The starting design is a 65-residue minibinder that lays a short strand along a strand of its target, an SCP domain-containing protein from Acrocarpospora (possibly a single domain of it). All structures and binding effects here are predictions, not measurements.

Target sequence: MRFVATSALLAVGLMPAVAQASVEPPPGLKDQTLASANSNRAKYGARPLAWSDALYPAADQWARGCRFQHPRTAGRYGESLFATYGATSATAALTDAFKSWMSEASSYNYNNPGFSGATGNFTQVVWKSTTKLAIAVAQCPAGSIFPFASYFVVARYSPPGNVTGQFPQNVGRRVA

Starting binder sequence: QPKFHINNEEQAEFIKKFWEALKKGKGNEEERYKAIREAAAFLAANGKSEEEFRELFEDFIEYLR

Computed backbone of the complex, before any changes:
Amino acid sequence: MRFVATSALLAVGLMPAVAQASVEPPPGLKDQTLASANSNRAKYGARPLAWSDALYPAADQWARGCRFQHPRTAGRYGESLFATYGATSATAALTDAFKSWMSEASSYNYNNPGFSGATGNFTQVVWKSTTKLAIAVAQCPAGSIFPFASYFVVARYSPPGNVTGQFPQNVGRRVA
Amino acid sequence: QPKFHINNEEQAEFIKKFWEALKKGKGNEEERYKAIREAAAFLAANGKSEEEFRELFEDFIEYLR
Repeated sequence: MRFVATSALLAVGLMPAVAQASVEPPPGLKDQTLASANSNRAKYGARPLAWSDALYPAADQWARGCRFQHPRTAGRYGESLFATYGATSATAALTDAFKSWMSEASSYNYNNPGFSGATGNFTQVVWKSTTKLAIAVAQCPAGSIFPFASYFVVARYSPPGNVTGQFPQNVGRRVA
Repeated sequence: QPKFHINNEEQAEFIKKFWEALKKGKGNEEERYKAIREAAAFLAANGKSEEEFRELFEDFIEYLR
């Protein structure tokens, strides 16, 4: 990410301390993200999410780092990750990310609600008190995540889900 | 048409370890057989089908040849 600061004397005011090479999502990413998240949330009785302009720039920067891990000093957001090779486009990778995260629903035990690495992506997607989401999709070079070129999807949710003790009221059963 | 995917750090760490084991086992069938058995067991426990594992393994081996 680069600041655009030095030539602002005549045209535009000076840039802030944090400037990024791209702070806008690609065309269509926002709409596909919300459509995918909100169609799944509706199935579990959760209200629709709105896009988060605040979460997107840092999610994009993290995705472009092409390291499959959660940041060591994570902020106050929920985070889900997905990576794949063989996808034909960023759009396909985003579709596949939600399919993969939602596939965890079948492992969630409503009779013993709580966090599990096997279900944490599902519970975050449908977390009732979460209100905002941003997703970034990056193309990653061969040898970064897989031996092959791949897509890396980083989703960030606010307020974070998966809060200990709050699963029963935030993870609903399927309603349709 | 995605060939394989991961959705958590445990899966990512395991895929990386599997790839390294296949590389180290080049020319050593016993080492590769051990790595294959461990990967199949791990991926099955993580909800991956036998077909998904086969595709991953075939892609990795082809890349190493």

Binder Lys3, Phe4 and Ile6 pair through their backbones with target Tyr85 and Ala83. The binder's first and third helices cover target Phe68, Tyr85 and the loop from Phe146 to Phe148. Each mutant alters the binder and is compared with the reference, the best design so far.

## Mutant 1

Phe4 to Tyr in the strand, with Asn8 to Ser in the following loop, ranks lower. Tyr4 keeps the strand pairing but loses target Phe146, and neighbouring Lys3 loses its hold on target Tyr85. The added hydroxyl may suit this nonpolar site poorly; position 8 stays peripheral.

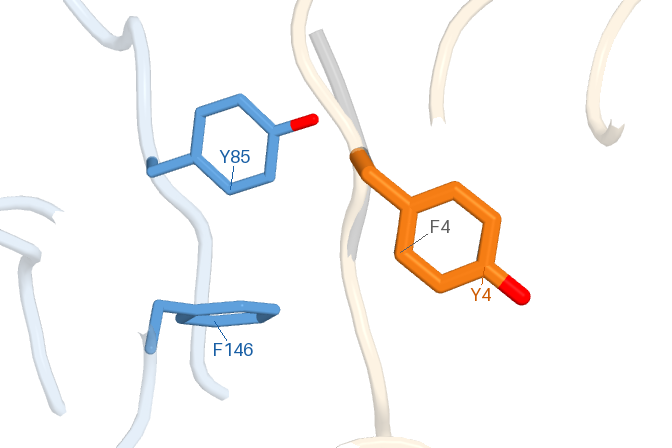
Phe4 to Tyr beside target Tyr85 and Phe146, with the old side chain gray, the new one orange and target residues blue. The close-ups each come from a single predicted structure, whose polar contacts are dashed; the text counts only contacts that most of the models share.

## Mutant 2

Glu9 to Leu in the first helix and Phe60 to Thr in the third also rank lower. Leu9 reaches target Phe68 but gives up Gln69 and the hydrogen bond to the His70 backbone. Small, polar Thr60 only grazes target Pro147 and Phe148, which the ring covered. Either loss could be responsible.

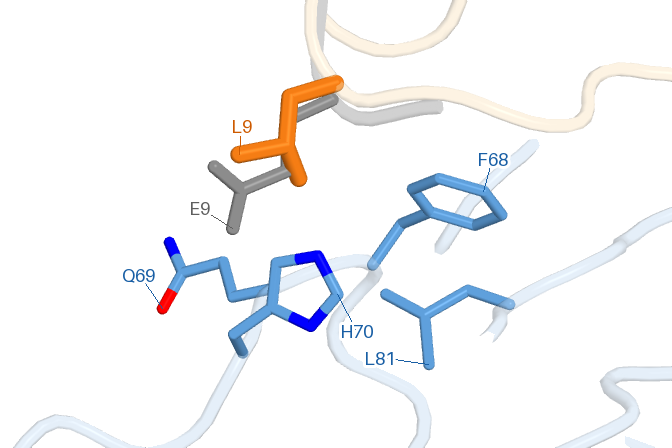
Glu9 to Leu with target Phe68, Gln69, His70 and Leu81.

## Mutant 3

Asn8 to Ser, now with Trp19 to Tyr in the first helix, ranks higher and becomes the reference. Tyr19 rests on target Pro147 as Trp did, Ser8 remains marginal, and binder His5 loses its hydrogen bond to target Ser100. These contacts do not explain the gain.

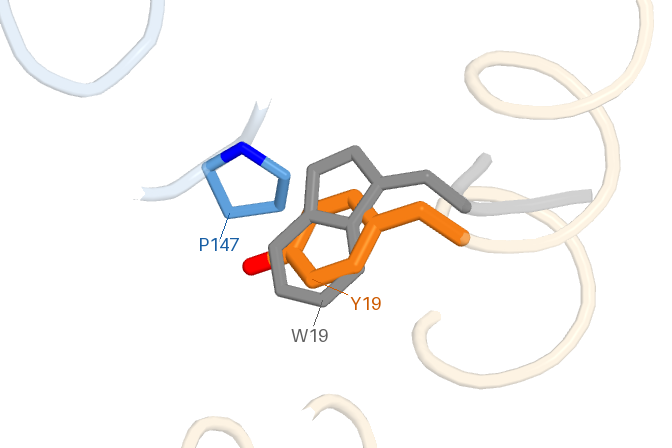
Trp19 to Tyr beside target Pro147.

## Mutant 4

With Leu56 to Ile and Phe60 to Val in the third helix, the design ranks far lower. Position 56 no longer holds target Tyr85, nor position 60 Pro147 and Phe148. Both replacements branch close to the backbone, probably limiting reach and helix stability.

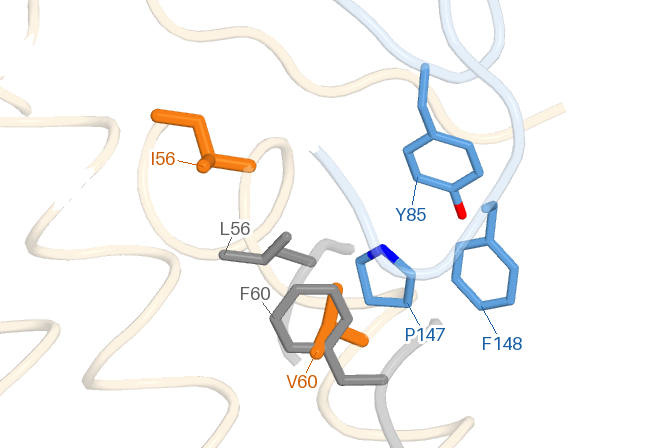
Leu56 to Ile and Phe60 to Val with target Tyr85, Pro147 and Phe148.

## Mutant 5

Gln1 to Pro at the terminus and Phe4 to Trp in the strand rank far lower. Pro1 forfeits only glancing contacts. Trp4 stays paired but loses target Phe146, while binder Leu56 leaves target Tyr85, suggesting that the larger ring disturbs the surrounding packing.

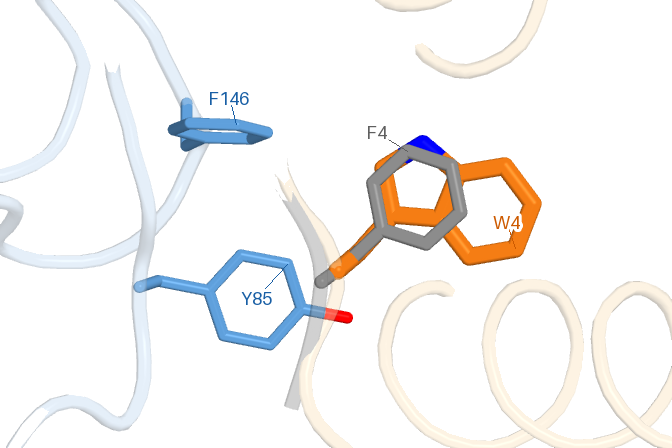
Phe4 to Trp with target Tyr85 and Phe146.

## Mutant 6

The strand mutations Phe4 to Lys and Ile6 to Val rank lower. Lys4 exchanges target Phe146 for Gly86, and the shorter Val6 stops packing against target Ala83. Backbone pairing survives and binder Phe60 gains Phe146, but this apparently cannot replace the lost nonpolar surface.

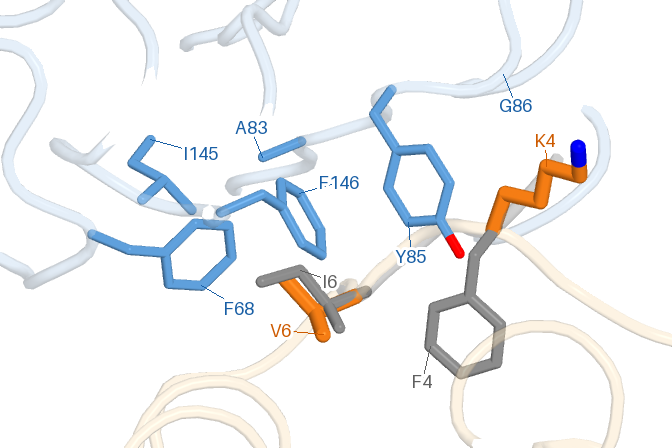
Phe4 to Lys and Ile6 to Val amid target Phe68, Ala83, Tyr85, Gly86 and Phe146.

## Mutant 7

A lower rank follows Lys3 to Met in the strand and Asn7 to Met just beyond it. Met3 loses packing and pairing with target Tyr85. Met7 lies against target Ser100, Trp101 and Glu104, but lacks the hydrogen bonds Asn made to Ser100, Glu104 and Asn121, probably a poor trade at a polar site.

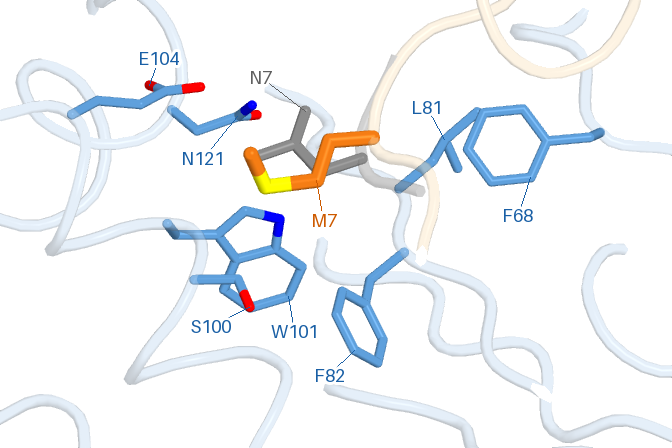
Asn7 to Met near target Ser100, Trp101, Glu104 and Asn121.

## Mutant 8

Pro2 to Gly near the terminus, with Ile36 to Arg in the second helix, ranks higher, and both are carried forward. Where Pro leaned on target Asp96, Gly2 hydrogen bonds to it through the backbone, perhaps helped by its flexibility and free amide. Binder His5 regains its bond to target Ser100. Position 36 has no stable target contact either way, but an indirect contribution remains possible.

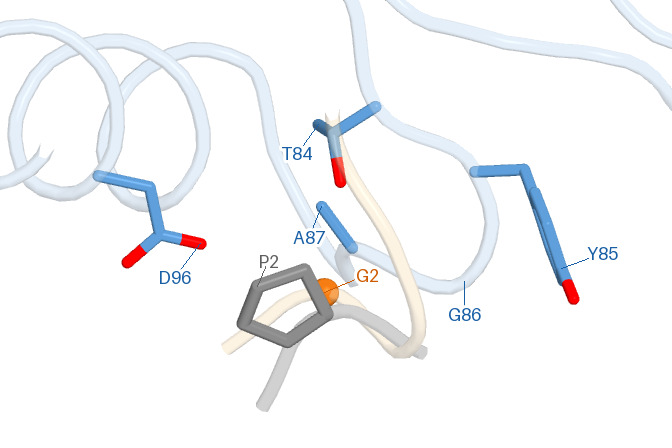
Pro2 to Gly with target Tyr85, Gly86, Ala87 and Asp96.

## Mutant 9

Ile6 to Ser in the strand and Asp59 to Leu in the third helix rank far lower. No reliable binding arrangement is predicted. Ser lacks the bulk that met target Phe68, Ala83 and Phe146, and Leu cannot make Asp's hydrogen bond to target Tyr85; either could matter.

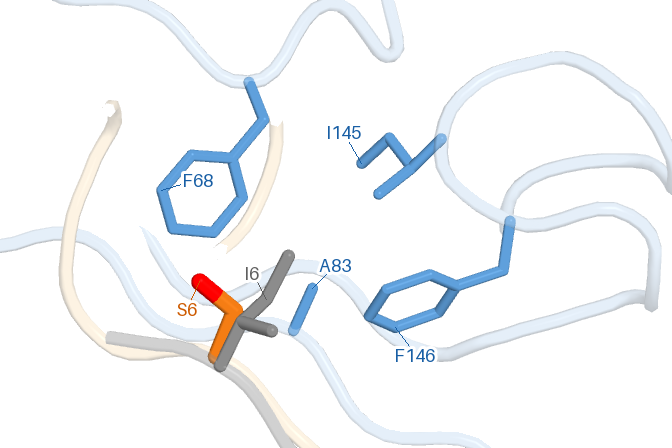
Ile6 to Ser with target Phe68, Ala83, Ile145 and Phe146.

## Mutant 10

Asn7 to Lys in the loop, with Phe60 to Leu in the third helix, leaves the rank about unchanged, so the reference stays. Lys7 loses target Asn121 but bonds to Ser100 and forms a salt bridge with Glu104. Leu60 still covers target Pro147 and Phe148, suggesting that aromaticity is dispensable here.

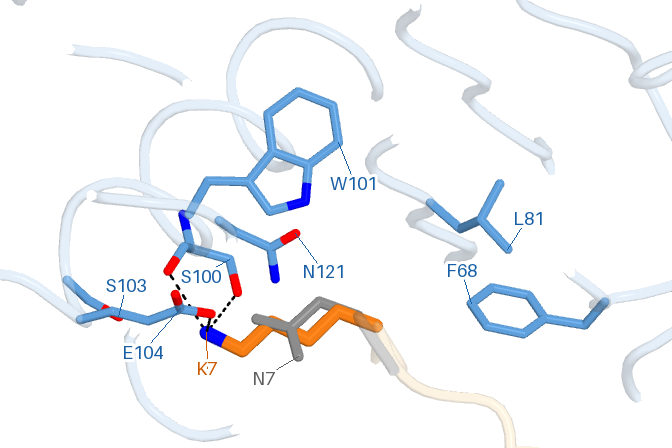
Asn7 to Lys near target Ser100, Glu104 and Asn121.

## Mutant 11

Asn7 to Lys with Ile61 to Val in the third helix likewise ranks level with the reference and is not kept. Position 61 stays off the interface. Lys7 again bridges to target Glu104, which seems merely to offset what Asn provided.

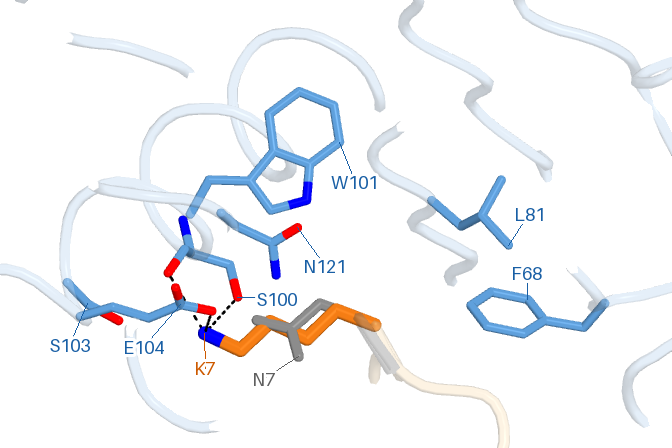
Asn7 to Lys with target Ser100, Trp101, Glu104 and Asn121.

## Mutant 12

Ala12 to Pro in the first helix and Leu56 to Ala in the third send the rank far lower. The binder's placement becomes uncertain. Proline may distort the helix where Ala met target Phe68, and Ala56 is probably too short to reach target Tyr85.

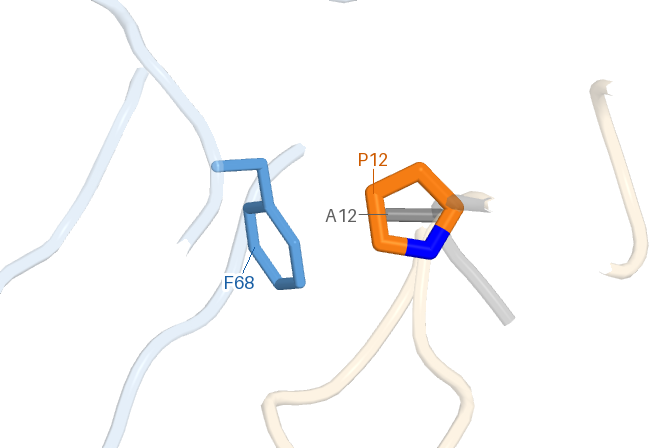
Ala12 to Pro beside target Phe68.

## Mutant 13

His5 to Ser in the strand, with Phe53 to Gln in the third helix, ranks about the same and is not adopted. Ser5 retains target Phe82 and Thr84 but not the bond to Ser100; position 53 remains off the interface. The terminus rearranges, perhaps compensating: binder Gln1 meets target Tyr85 and Phe148, while Lys3 leaves Tyr85 for a salt bridge with target Asp96, displacing Gly2.

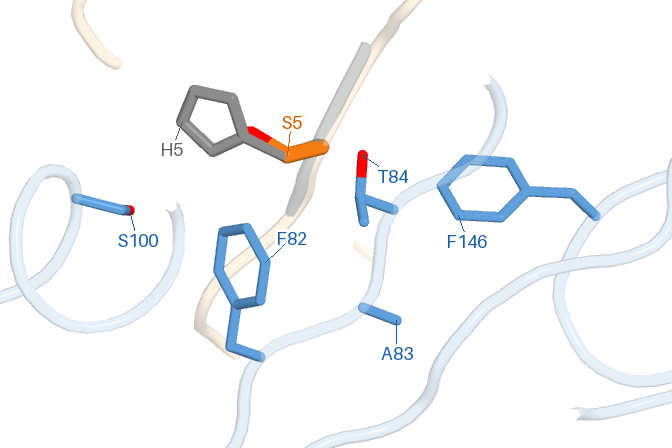
His5 to Ser with target Phe82, Thr84 and Ser100.

## Mutant 14

The terminal mutations Gln1 to Val and Gly2 to Lys make little difference to the rank, and the reference stands. Val1 settles on target Tyr85 and Phe148. Position 2 loses target Asp96, which binder Lys3 takes up on leaving Tyr85, and binder His5 loses target Ser100. Gains and losses appear to balance.

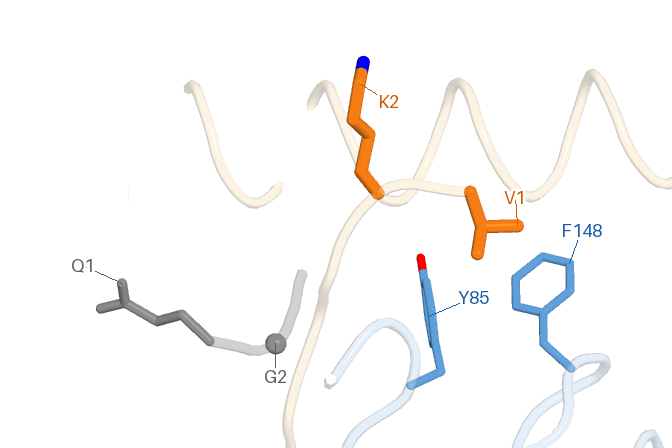
Gln1 to Val and Gly2 to Lys near target Tyr85 and Phe148, with the old binder laid onto the new pose.

## Mutant 15

Asn7 to Ser in the loop and Ala12 to Leu in the first helix rank far lower. Ser7 keeps the backbone bond to target Asn121 but seems too short for Ser100 and Glu104. Leu12 still meets target Phe68, yet its bulk may shift the helix, since binder Lys16 loses a hydrogen bond to the backbone of target Ser144.

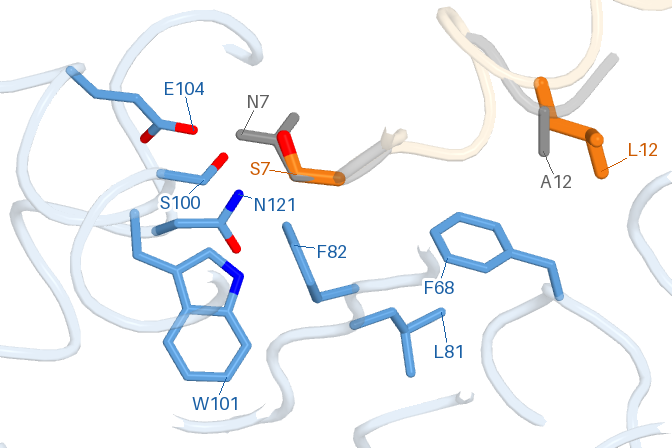
Asn7 to Ser and Ala12 to Leu with target Phe68, Ser100, Glu104 and Asn121.

## Mutant 16

Combining Ile6 to Ser in the strand with Ile15 to Val in the first helix gives a far lower rank. Ser6 keeps its backbone pairing and target Phe68, but no longer packs against Ala83 or Phe146. Val15 still touches Phe146, making position 6 the likelier cause.

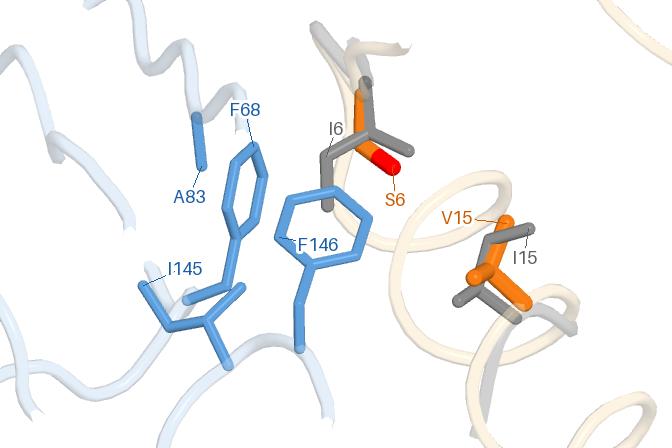
Ile6 to Ser and Ile15 to Val with target Phe68, Ala83, Ile145 and Phe146.

## Mutant 17

Lys3 to Met in the strand, with Ser8 to Ile in the loop, ranks far lower. No dependable pose emerges to explain why. Lys3 had held target Tyr85 and Gly86, while Ser8 only brushed Phe68. Branched Ile may strain the turn into the first helix.

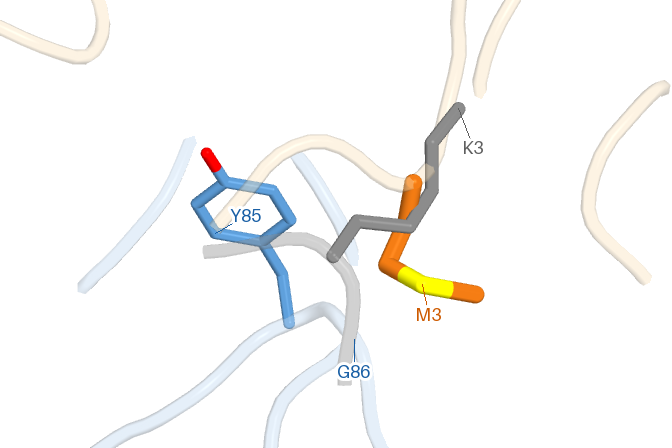
Lys3 to Met with target Tyr85 and Gly86.

## What the predictions favor

The best design is mutant 8, which carries Pro2 to Gly, Asn8 to Ser, Trp19 to Tyr and Ile36 to Arg. It ranks higher than the start, with a confidently predicted interface.

Final binder sequence: QGKFHINSEEQAEFIKKFYEALKKGKGNEEERYKARREAAAFLAANGKSEEEFRELFEDFIEYLR

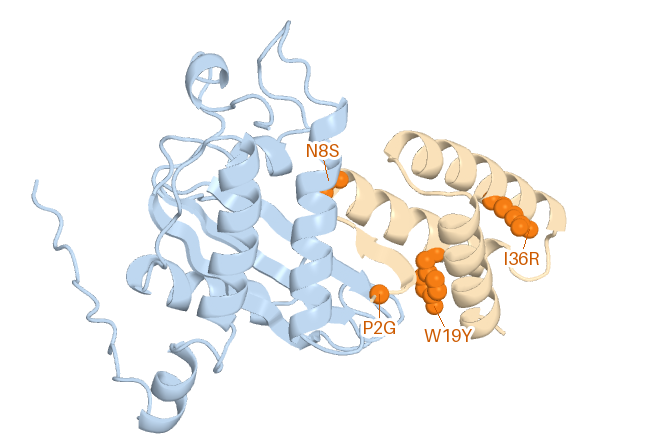
The final complex, with the target pale blue, the binder pale orange and side chains that differ from the start as orange spheres.

Because mutations came in pairs, individual preferences are inferences. The predictions favor a binder strand paired with target Ala83 to Tyr85, with Phe4 and Ile6 packing against target Phe146. Binder position 7 suits a polar side chain that reaches target Ser100 and Glu104, such as Asn or Lys, and Glu9 supplies a bond to the target His70 backbone.

In the binder's helices, they favor small Ala12 against target Phe68, Leu56 and Asp59 against Tyr85, and Phe or Leu at 60 over Pro147 and Phe148. Binder Ile15, Tyr19 and Tyr63 complete the cover of that target loop. Positions 1, 2 and 5 allow some variation.

The changes to avoid, by these predictions, are Tyr, Trp or Lys at binder position 4, Met at 3, smaller residues at 6, Ser or Met at 7, Pro or Leu at 12, and short or beta-branched side chains at 56 and 60.